User: A histidine in a loop marks this site on acylphosphatase from Methanogenium, and I have a 65-residue minibinder modelled against it.

Target: MERDATGVLQRTVGIIVTGRVQHVGFRACVKKTAQNLAVTGVVMNLPDGTVSIRATAEPVILEKFVSLLYSCPRALVRDVRIADETDCVFDGFSIVFAE

Starting binder: QSELEEKINKFLDEKYPKEYDEYWMFVYKNGAPGLESLLEFIEARAKTNKKYQELYEEVKKEFLQ

This is the structural model for those sequences.
Amino acid sequence: MERDATGVLQRTVGIIVTGRVQHVGFRACVKKTAQNLAVTGVVMNLPDGTVSIRATAEPVILEKFVSLLYSCPRALVRDVRIADETDCVFDGFSIVFAE
Amino acid sequence: QSELEEKINKFLDEKYPKEYDEYWMFVYKNGAPGLESLLEFIEARAKTNKKYQELYEEVKKEFLQ
């Protein structure tokens, strides 16, 4: 956990989303939701059909962010797995791709 | 026409993922998704953008002919 410029604790989590979550605009919904909450991080599709997110924000904001993922239109979120990860600083929120 | 739309969505997400994400960002700003709106989005941009020209020709060849 690290502090931002105002001294507020930030937490970085890894999130794996399972369901009908690829090819339906889910990454764009994730990015829009993150921007609205000032969550920083990245989202990408994984080859196994899941979506990987790394997200940094206050713990209470991360809880809200995760809850809103279930509301993304056209997606069906079946499961969300969350794990703490090494603290990381991101510049905004981005959709990224495997090479 | 759910099956066709699914095939086109998968194709674009796999081969043209940046352009596909641009479409969804446009949808979240401007309106309704769907196959017709996706094709209109692509066609409009294909007039002036080479990458969109290429992907539009592939979509027409593989799915619409």
């Amino acid at each position: 956990m690290e502090r931002d410029a105002t001294g507020v604790l930030q937490r970085t989590v890894g999130i794996i989303v399972t369901g009908r979550v690829q090819h339906v605009g889910f990454r764009a919904c994730v990015k829009k939701t993150a921007q609205n909450l000032a969550v920083t991080g990245v989202v990408m599709n994984l080859p196994d059909g899941t979506v990987s997110i790394r997200a940094t924000a206050e713990p209470v904001i991360l809880e809200k962010f995760v809850s809103l993922l279930y509301s993304c239109p056209r997606a069906l979120v079946r499961d969300v797995r969350i794990a703490d990860e090494t603290d990381c600083v991101f510049d905004g929120f981005s959709i990224v791709f495997a090479e | 026409q759910s099956e066709l739309e699914e095939k086109i969505n998968k194709f674009l997400d796999e081969k043209y993922p940046k352009e596909y994400d641009e479409y969804w960002m446009f949808v979240y700003k401007n309106g309704a998704p769907g196959l017709e709106s996706l094709l209109e989005f692509i066609e409009a941009r294909a007039k002036t953008n080479k990458k969109y020209q290429e992907l539009y020709e592939e979509v027409k060849k593989e799915f619409l002919q």

How do they meet?

Reply: All structures and outcomes here are computed predictions, with no experimental check. The binder's first helix lies against that histidine, target H23. Its second helix runs past target I95 and F97, the V24–G25 loop, and the helix spanning R27 to K32. Each variant is compared with the baseline, the best design so far, and substitutions always refer to the binder.

User: What do K10→I, Y28→I and K29→E do together?

Reply: The variant ranks higher, and all three enter the baseline. In helix 1, I10 rests against target H23 as the lysine does. In helix 2, I28 keeps the tyrosine's contact with target A28 but trades C29 and P73 for K32. Binder position 29, previously without a steady partner, forms a salt bridge with target K32. Reversing that charge plausibly helps, though no substitution can be credited alone.

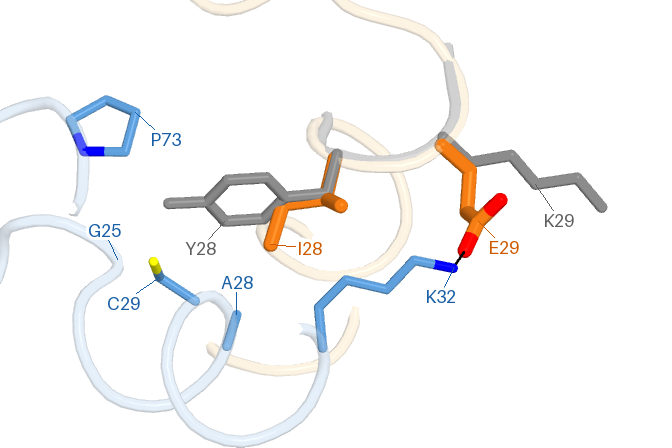
Y28→I and K29→E near target A28, C29, K32 and P73, with old side chains gray, new ones orange and target residues blue. Only one of the repeated predictions is pictured each time, with dashes for its possible hydrogen bonds; a bond that most other predictions lack is treated as absent in the text.

User: What about I10→E?

Reply: It ranks lower, so I10 stays. Both side chains lie against target H23, leaving the contacts uninformative. One possibility is that another negative charge sits poorly near binder D13 and E14.

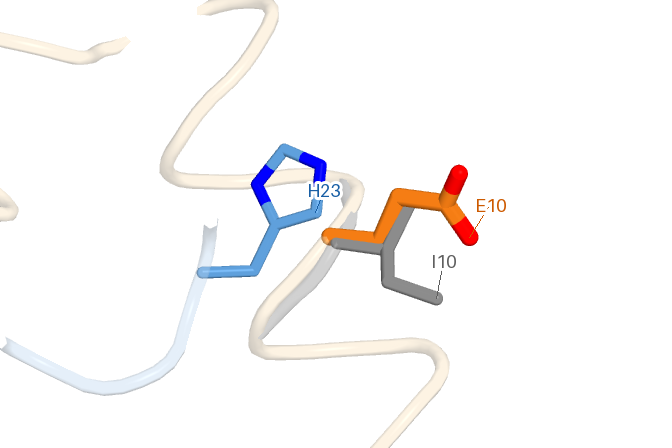
I10→E beside target H23.

User: And N9→T, next door in helix 1?

Reply: That comes out far behind. Binder N9 only grazes target H23, yet with threonine the binder has no reliable placement. So small a contact doesn't explain this, though threonine's branching near the backbone may weaken the helix.

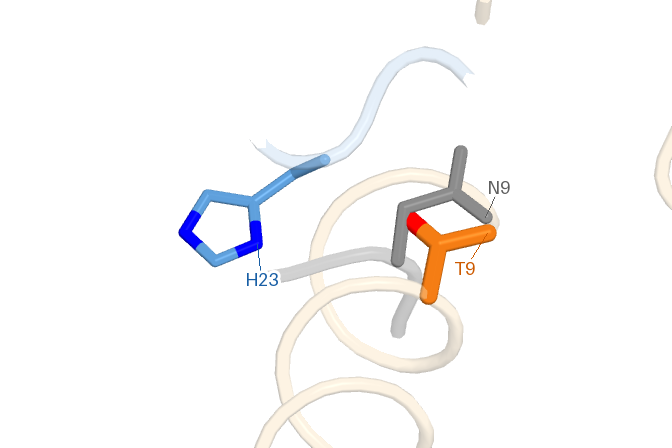
N9→T beside target H23.

User: How do Y20→T, W24→Y and I28→W fare in helix 2?

Reply: The calculation strongly disfavors them. In the baseline, Y20 leans on target H23 and hydrogen-bonds to its backbone, W24 covers target V24, G25 and R74, and I28 meets target A28 and K32. The variant cannot be placed with confidence. Shrinking two aromatics while enlarging a nearby residue probably spoils the fit, but the effects can't be separated.

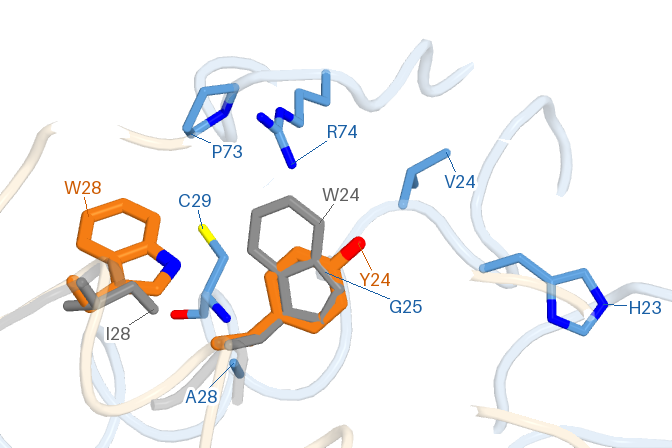
W24→Y and I28→W near target V24, G25, A28 and R74.

User: What happens with K18→M?

Reply: It ranks about level, and the baseline keeps K18. Early in helix 2, either side chain rests on target F97, suggesting that lysine's hydrocarbon stem already does what methionine can. Binder P33 loses its packing against target R74, with no evident net cost.

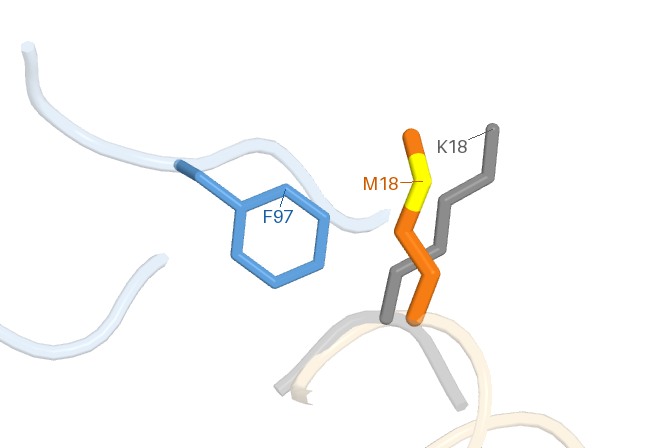
K18→M beside target F97.

User: Suppose D13→A, E14→D and E29→V are combined?

Reply: The combination ranks far lower. Baseline D13, in helix 1, hydrogen-bonds to target H23 through both side chain and backbone, and pairs with target R27. Binder E14 skims H23, while E29 pairs with target K32. Alanine and valine can form neither salt bridge, which may be why no dependable arrangement emerges.

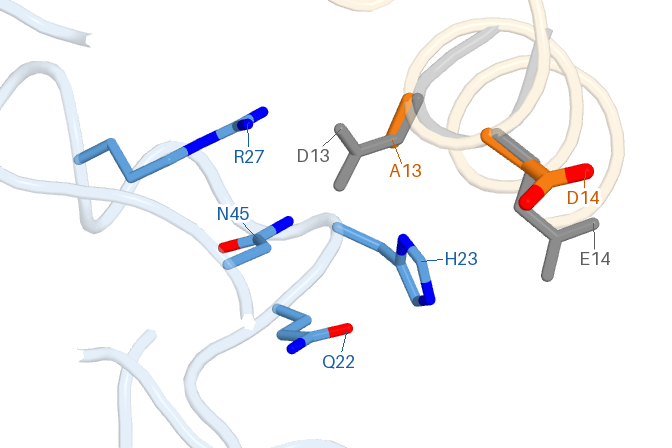
D13→A and E14→D, laid onto the earlier design's pose, near target H23, R27 and N45.

User: What does L38→M do in helix 3?

Reply: It comes out ahead and joins the baseline. Neither leucine nor methionine steadily touches the target. Elsewhere, binder D13 regains a hydrogen bond to target N45 that disappears with the first variant. Methionine may adjust how the binder's helices settle together, but that indirect route is an inference.

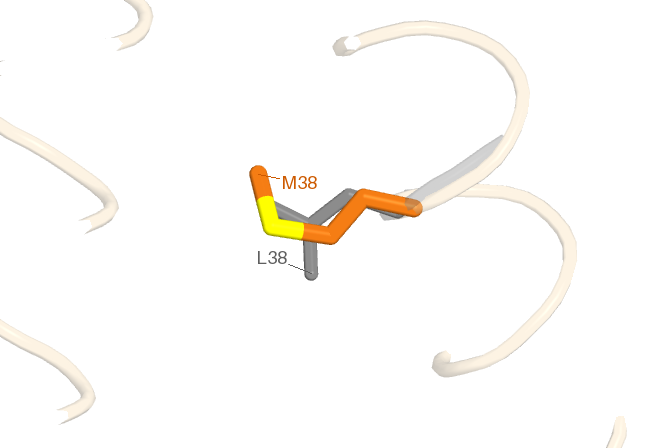
L38→M, with no target residue close enough to be drawn.

User: How about reversing a charge with K18→E?

Reply: The ranking is essentially unchanged, so K18 remains. Glutamate also lies against target F97. With positive, neutral and negative side chains faring alike, this contact seems to use the side chain's stem and care little about charge.

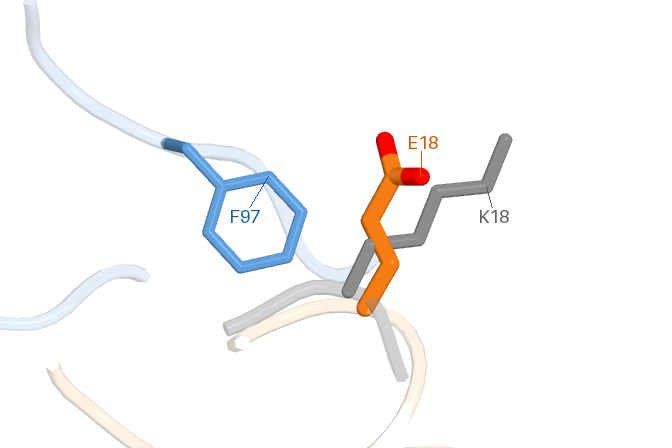
K18→E beside target F97.

User: And W24→F?

Reply: The calculation disfavors it. Phenylalanine still reaches target V24, G25 and R74, but binder D13 loses its hydrogen bond to target N45. Glycine leaves room for a broad ring to approach the backbone, and tryptophan probably fills that space more fully.

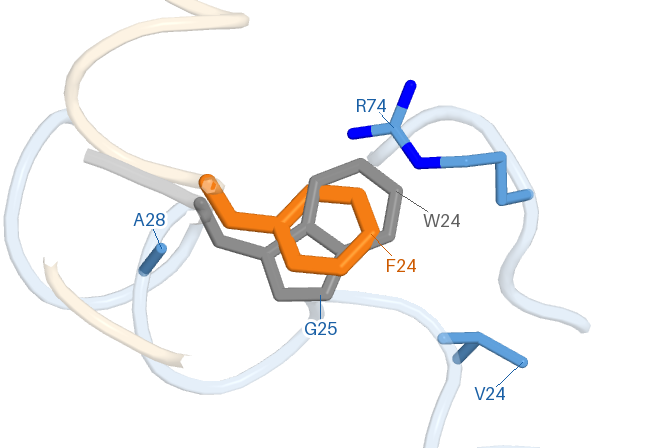
W24→F among target V24, G25, A28 and R74.

User: What comes of D13→H, K18→N and D21→P?

Reply: They fall far behind, leaving the binder's position uncertain. In the baseline, D13 and D21 both pair with target R27, D13 bonds to target H23 and N45, and K18 and D21 touch target F97. Histidine may disrupt that polar network, and proline could distort helix 2. The blame can't be assigned to one substitution.

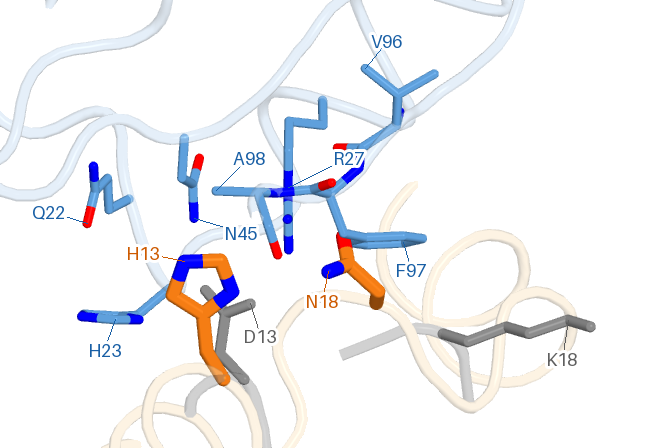
D13→H and K18→N, laid onto the earlier design's pose, near target H23, R27, N45 and F97.

User: What about I10→E, D13→E and Y20→H?

Reply: This variant ranks far lower. All three baseline residues gather around target H23, and their replacements yield no trustworthy complex. Keeping the charge at position 13 is not enough in this combination. Glutamate's extra length might misalign the hydrogen bonds, but I10→E is already disfavored alone, and the smaller ring at 20 may contribute.

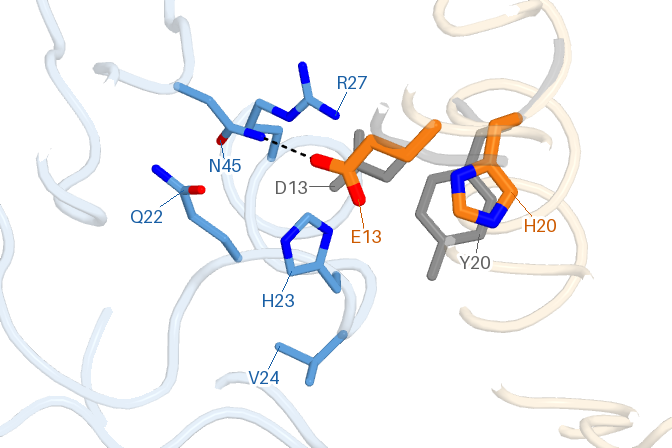
D13→E and Y20→H near target H23, R27 and N45.

User: How does E14→L compare?

Reply: It comes out about even and isn't carried forward. Leucine, in helix 1, settles against target H23, which glutamate merely brushes. A fuller contact doesn't automatically improve the prediction.

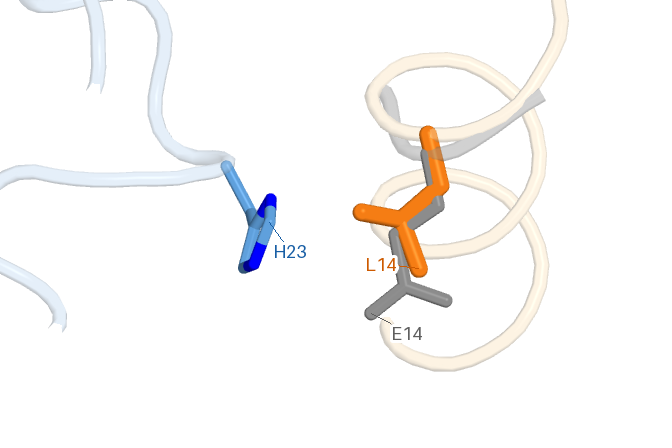
E14→L beside target H23.

User: And M25→Q, in helix 2?

Reply: It is strongly disfavored. Methionine nestles against target A28 and K31, whereas glutamine hardly reaches either. The two are similar in size, so polarity is the likely problem: an amide is a poor match for alanine's methyl group and lysine's hydrocarbon stem.

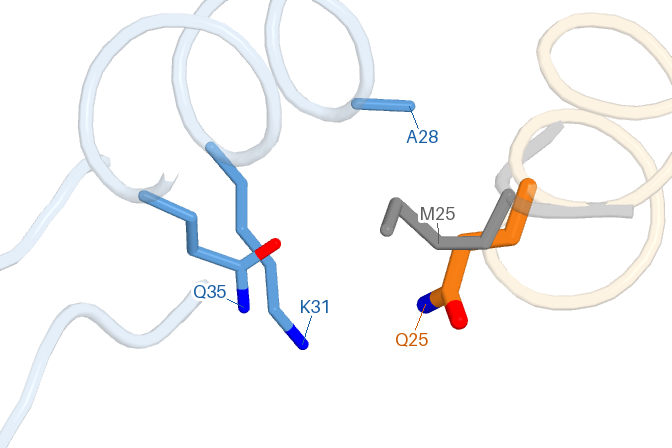
M25→Q near target A28, K31 and Q35.

User: What do E14→W, I28→D and E29→S give?

Reply: They come out far behind, with no convincing placement. Baseline I28 now touches target A28, C29 and K32, E29 pairs with that lysine, and E14 grazes target H23. Putting a charge on a largely nonpolar patch while removing the neighboring salt bridge could account for this, as could the bulky tryptophan.

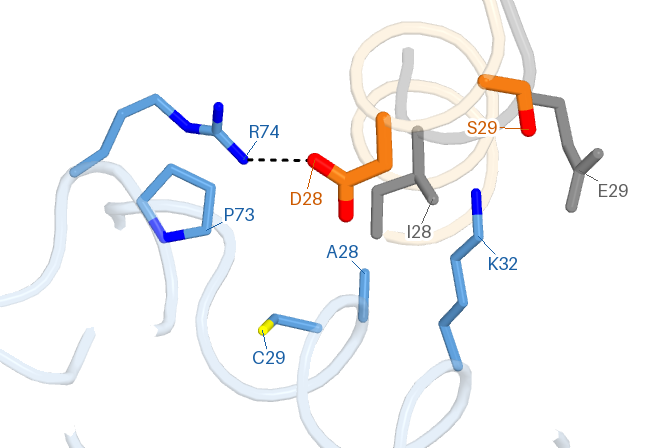
I28→D and E29→S near target A28, C29 and K32.

User: What about P33→G, in the loop after helix 2?

Reply: It ranks lower. Proline makes a glancing contact with target R74, and glycine makes no lasting one. Since the lost contact is faint, added flexibility in the binder's loop may matter more.

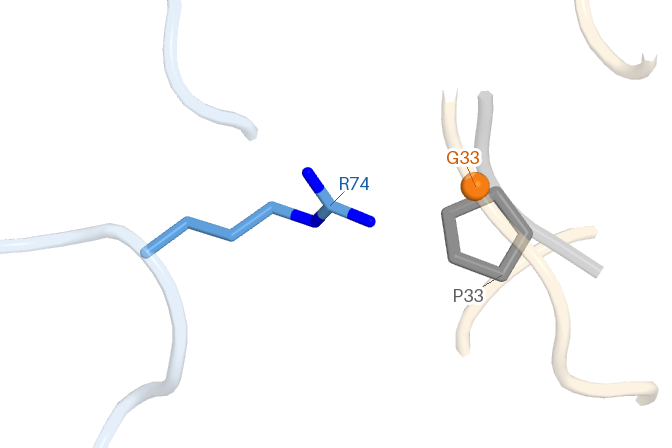
P33→G beside target R74.

User: How does W24→D fare?

Reply: The calculation disfavors it heavily. Tryptophan spreads over target V24, G25 and R74, while aspartate leaves the binder without a settled position. Although it could in principle pair with the arginine, this result and the milder loss with phenylalanine suggest that broad ring surface is what counts.

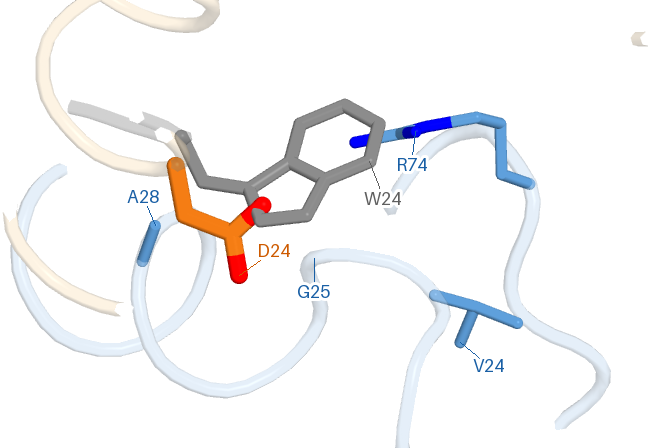
W24→D among target V24, G25, A28 and R74.

User: And N9→H?

Reply: It comes out behind, so N9 stays. Histidine, like asparagine, only skims target H23, and the contacts don't explain the difference. Both replacements here rank lower, hinting that asparagine suits the local structure.

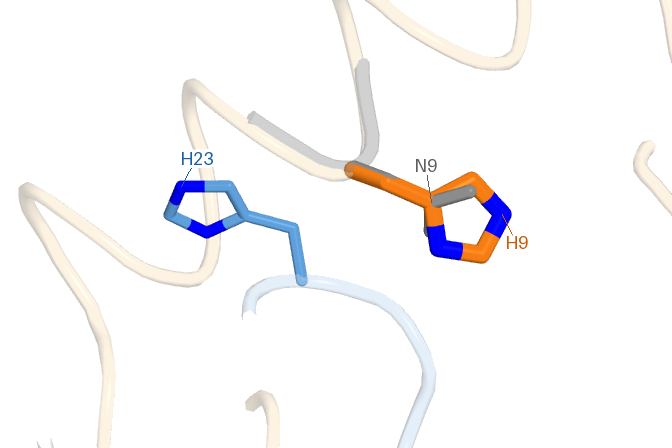
N9→H beside target H23.

User: What does E29→M do?

Reply: It ranks far lower. The salt bridge to target K32 gives way to a marginal touch. This substitution isolates position 29 and supports the inference that negative charge matters there, since a long neutral side chain doesn't replace it.

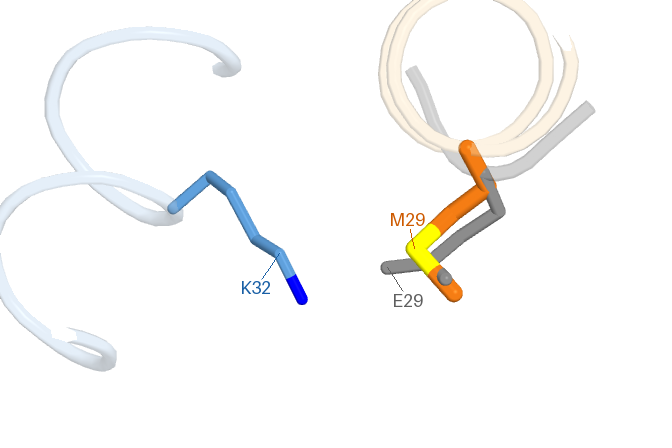
E29→M beside target K32.

User: What about D21→S?

Reply: The calculation favors it, and it enters the baseline. Serine, in helix 2, gives up the salt bridge with target R27 but stays against target I95 and F97. A small neutral residue may suit those nonpolar neighbors better, especially with binder D13 still pairing with the arginine.

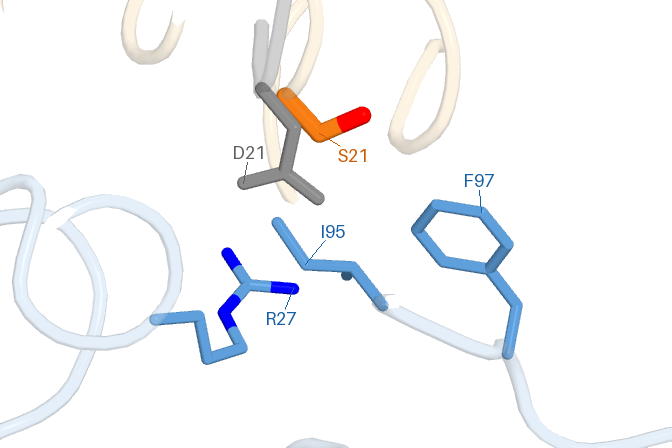
D21→S near target R27, I95 and F97.

User: Which design is best overall?

Reply: The one carrying K10→I, D21→S, Y28→I, K29→E and L38→M. It ranks far higher than the start, and its interface is predicted with confidence.

Final binder: QSELEEKINIFLDEKYPKEYSEYWMFVIENGAPGLESMLEFIEARAKTNKKYQELYEEVKKEFLQ

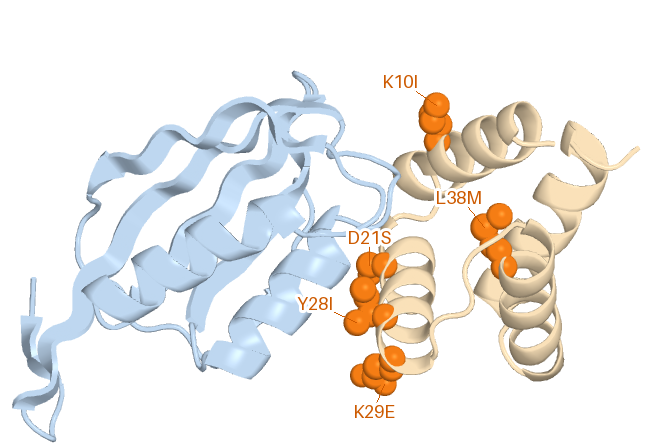
The whole final complex, with the target pale blue, the binder pale orange and side chains that differ from the start as orange spheres.

User: So what does this target want from a binder?

Reply: The predictions favor surrounding target H23. Binder D13 hydrogen-bonds to it and to target N45 while pairing with target R27, binder Y20 bonds to the histidine's backbone, and I10 adds nonpolar contact. D13 and Y20 change only alongside other residues, so their individual importance is inferred.

Along helix 2, the predictions favor a broad aromatic at 24 over target V24, G25 and R74, and nonpolar side chains at 25 and 28 around target A28. Small, neutral S21 suits target I95 and F97. Binder P17 and K18 also rest on that phenylalanine, with position 18 tolerating either charge. Glutamate is preferred at 29, although its salt bridge to target K32 is not among the final model's steady contacts. Away from the main interface, binder N9, P33 and M38 are favored over the alternatives tried.

The changes to avoid, by these predictions, are shrinking the ring at 24, making 25 polar, neutralizing 29, adding an acid at 10 and putting glycine at 33.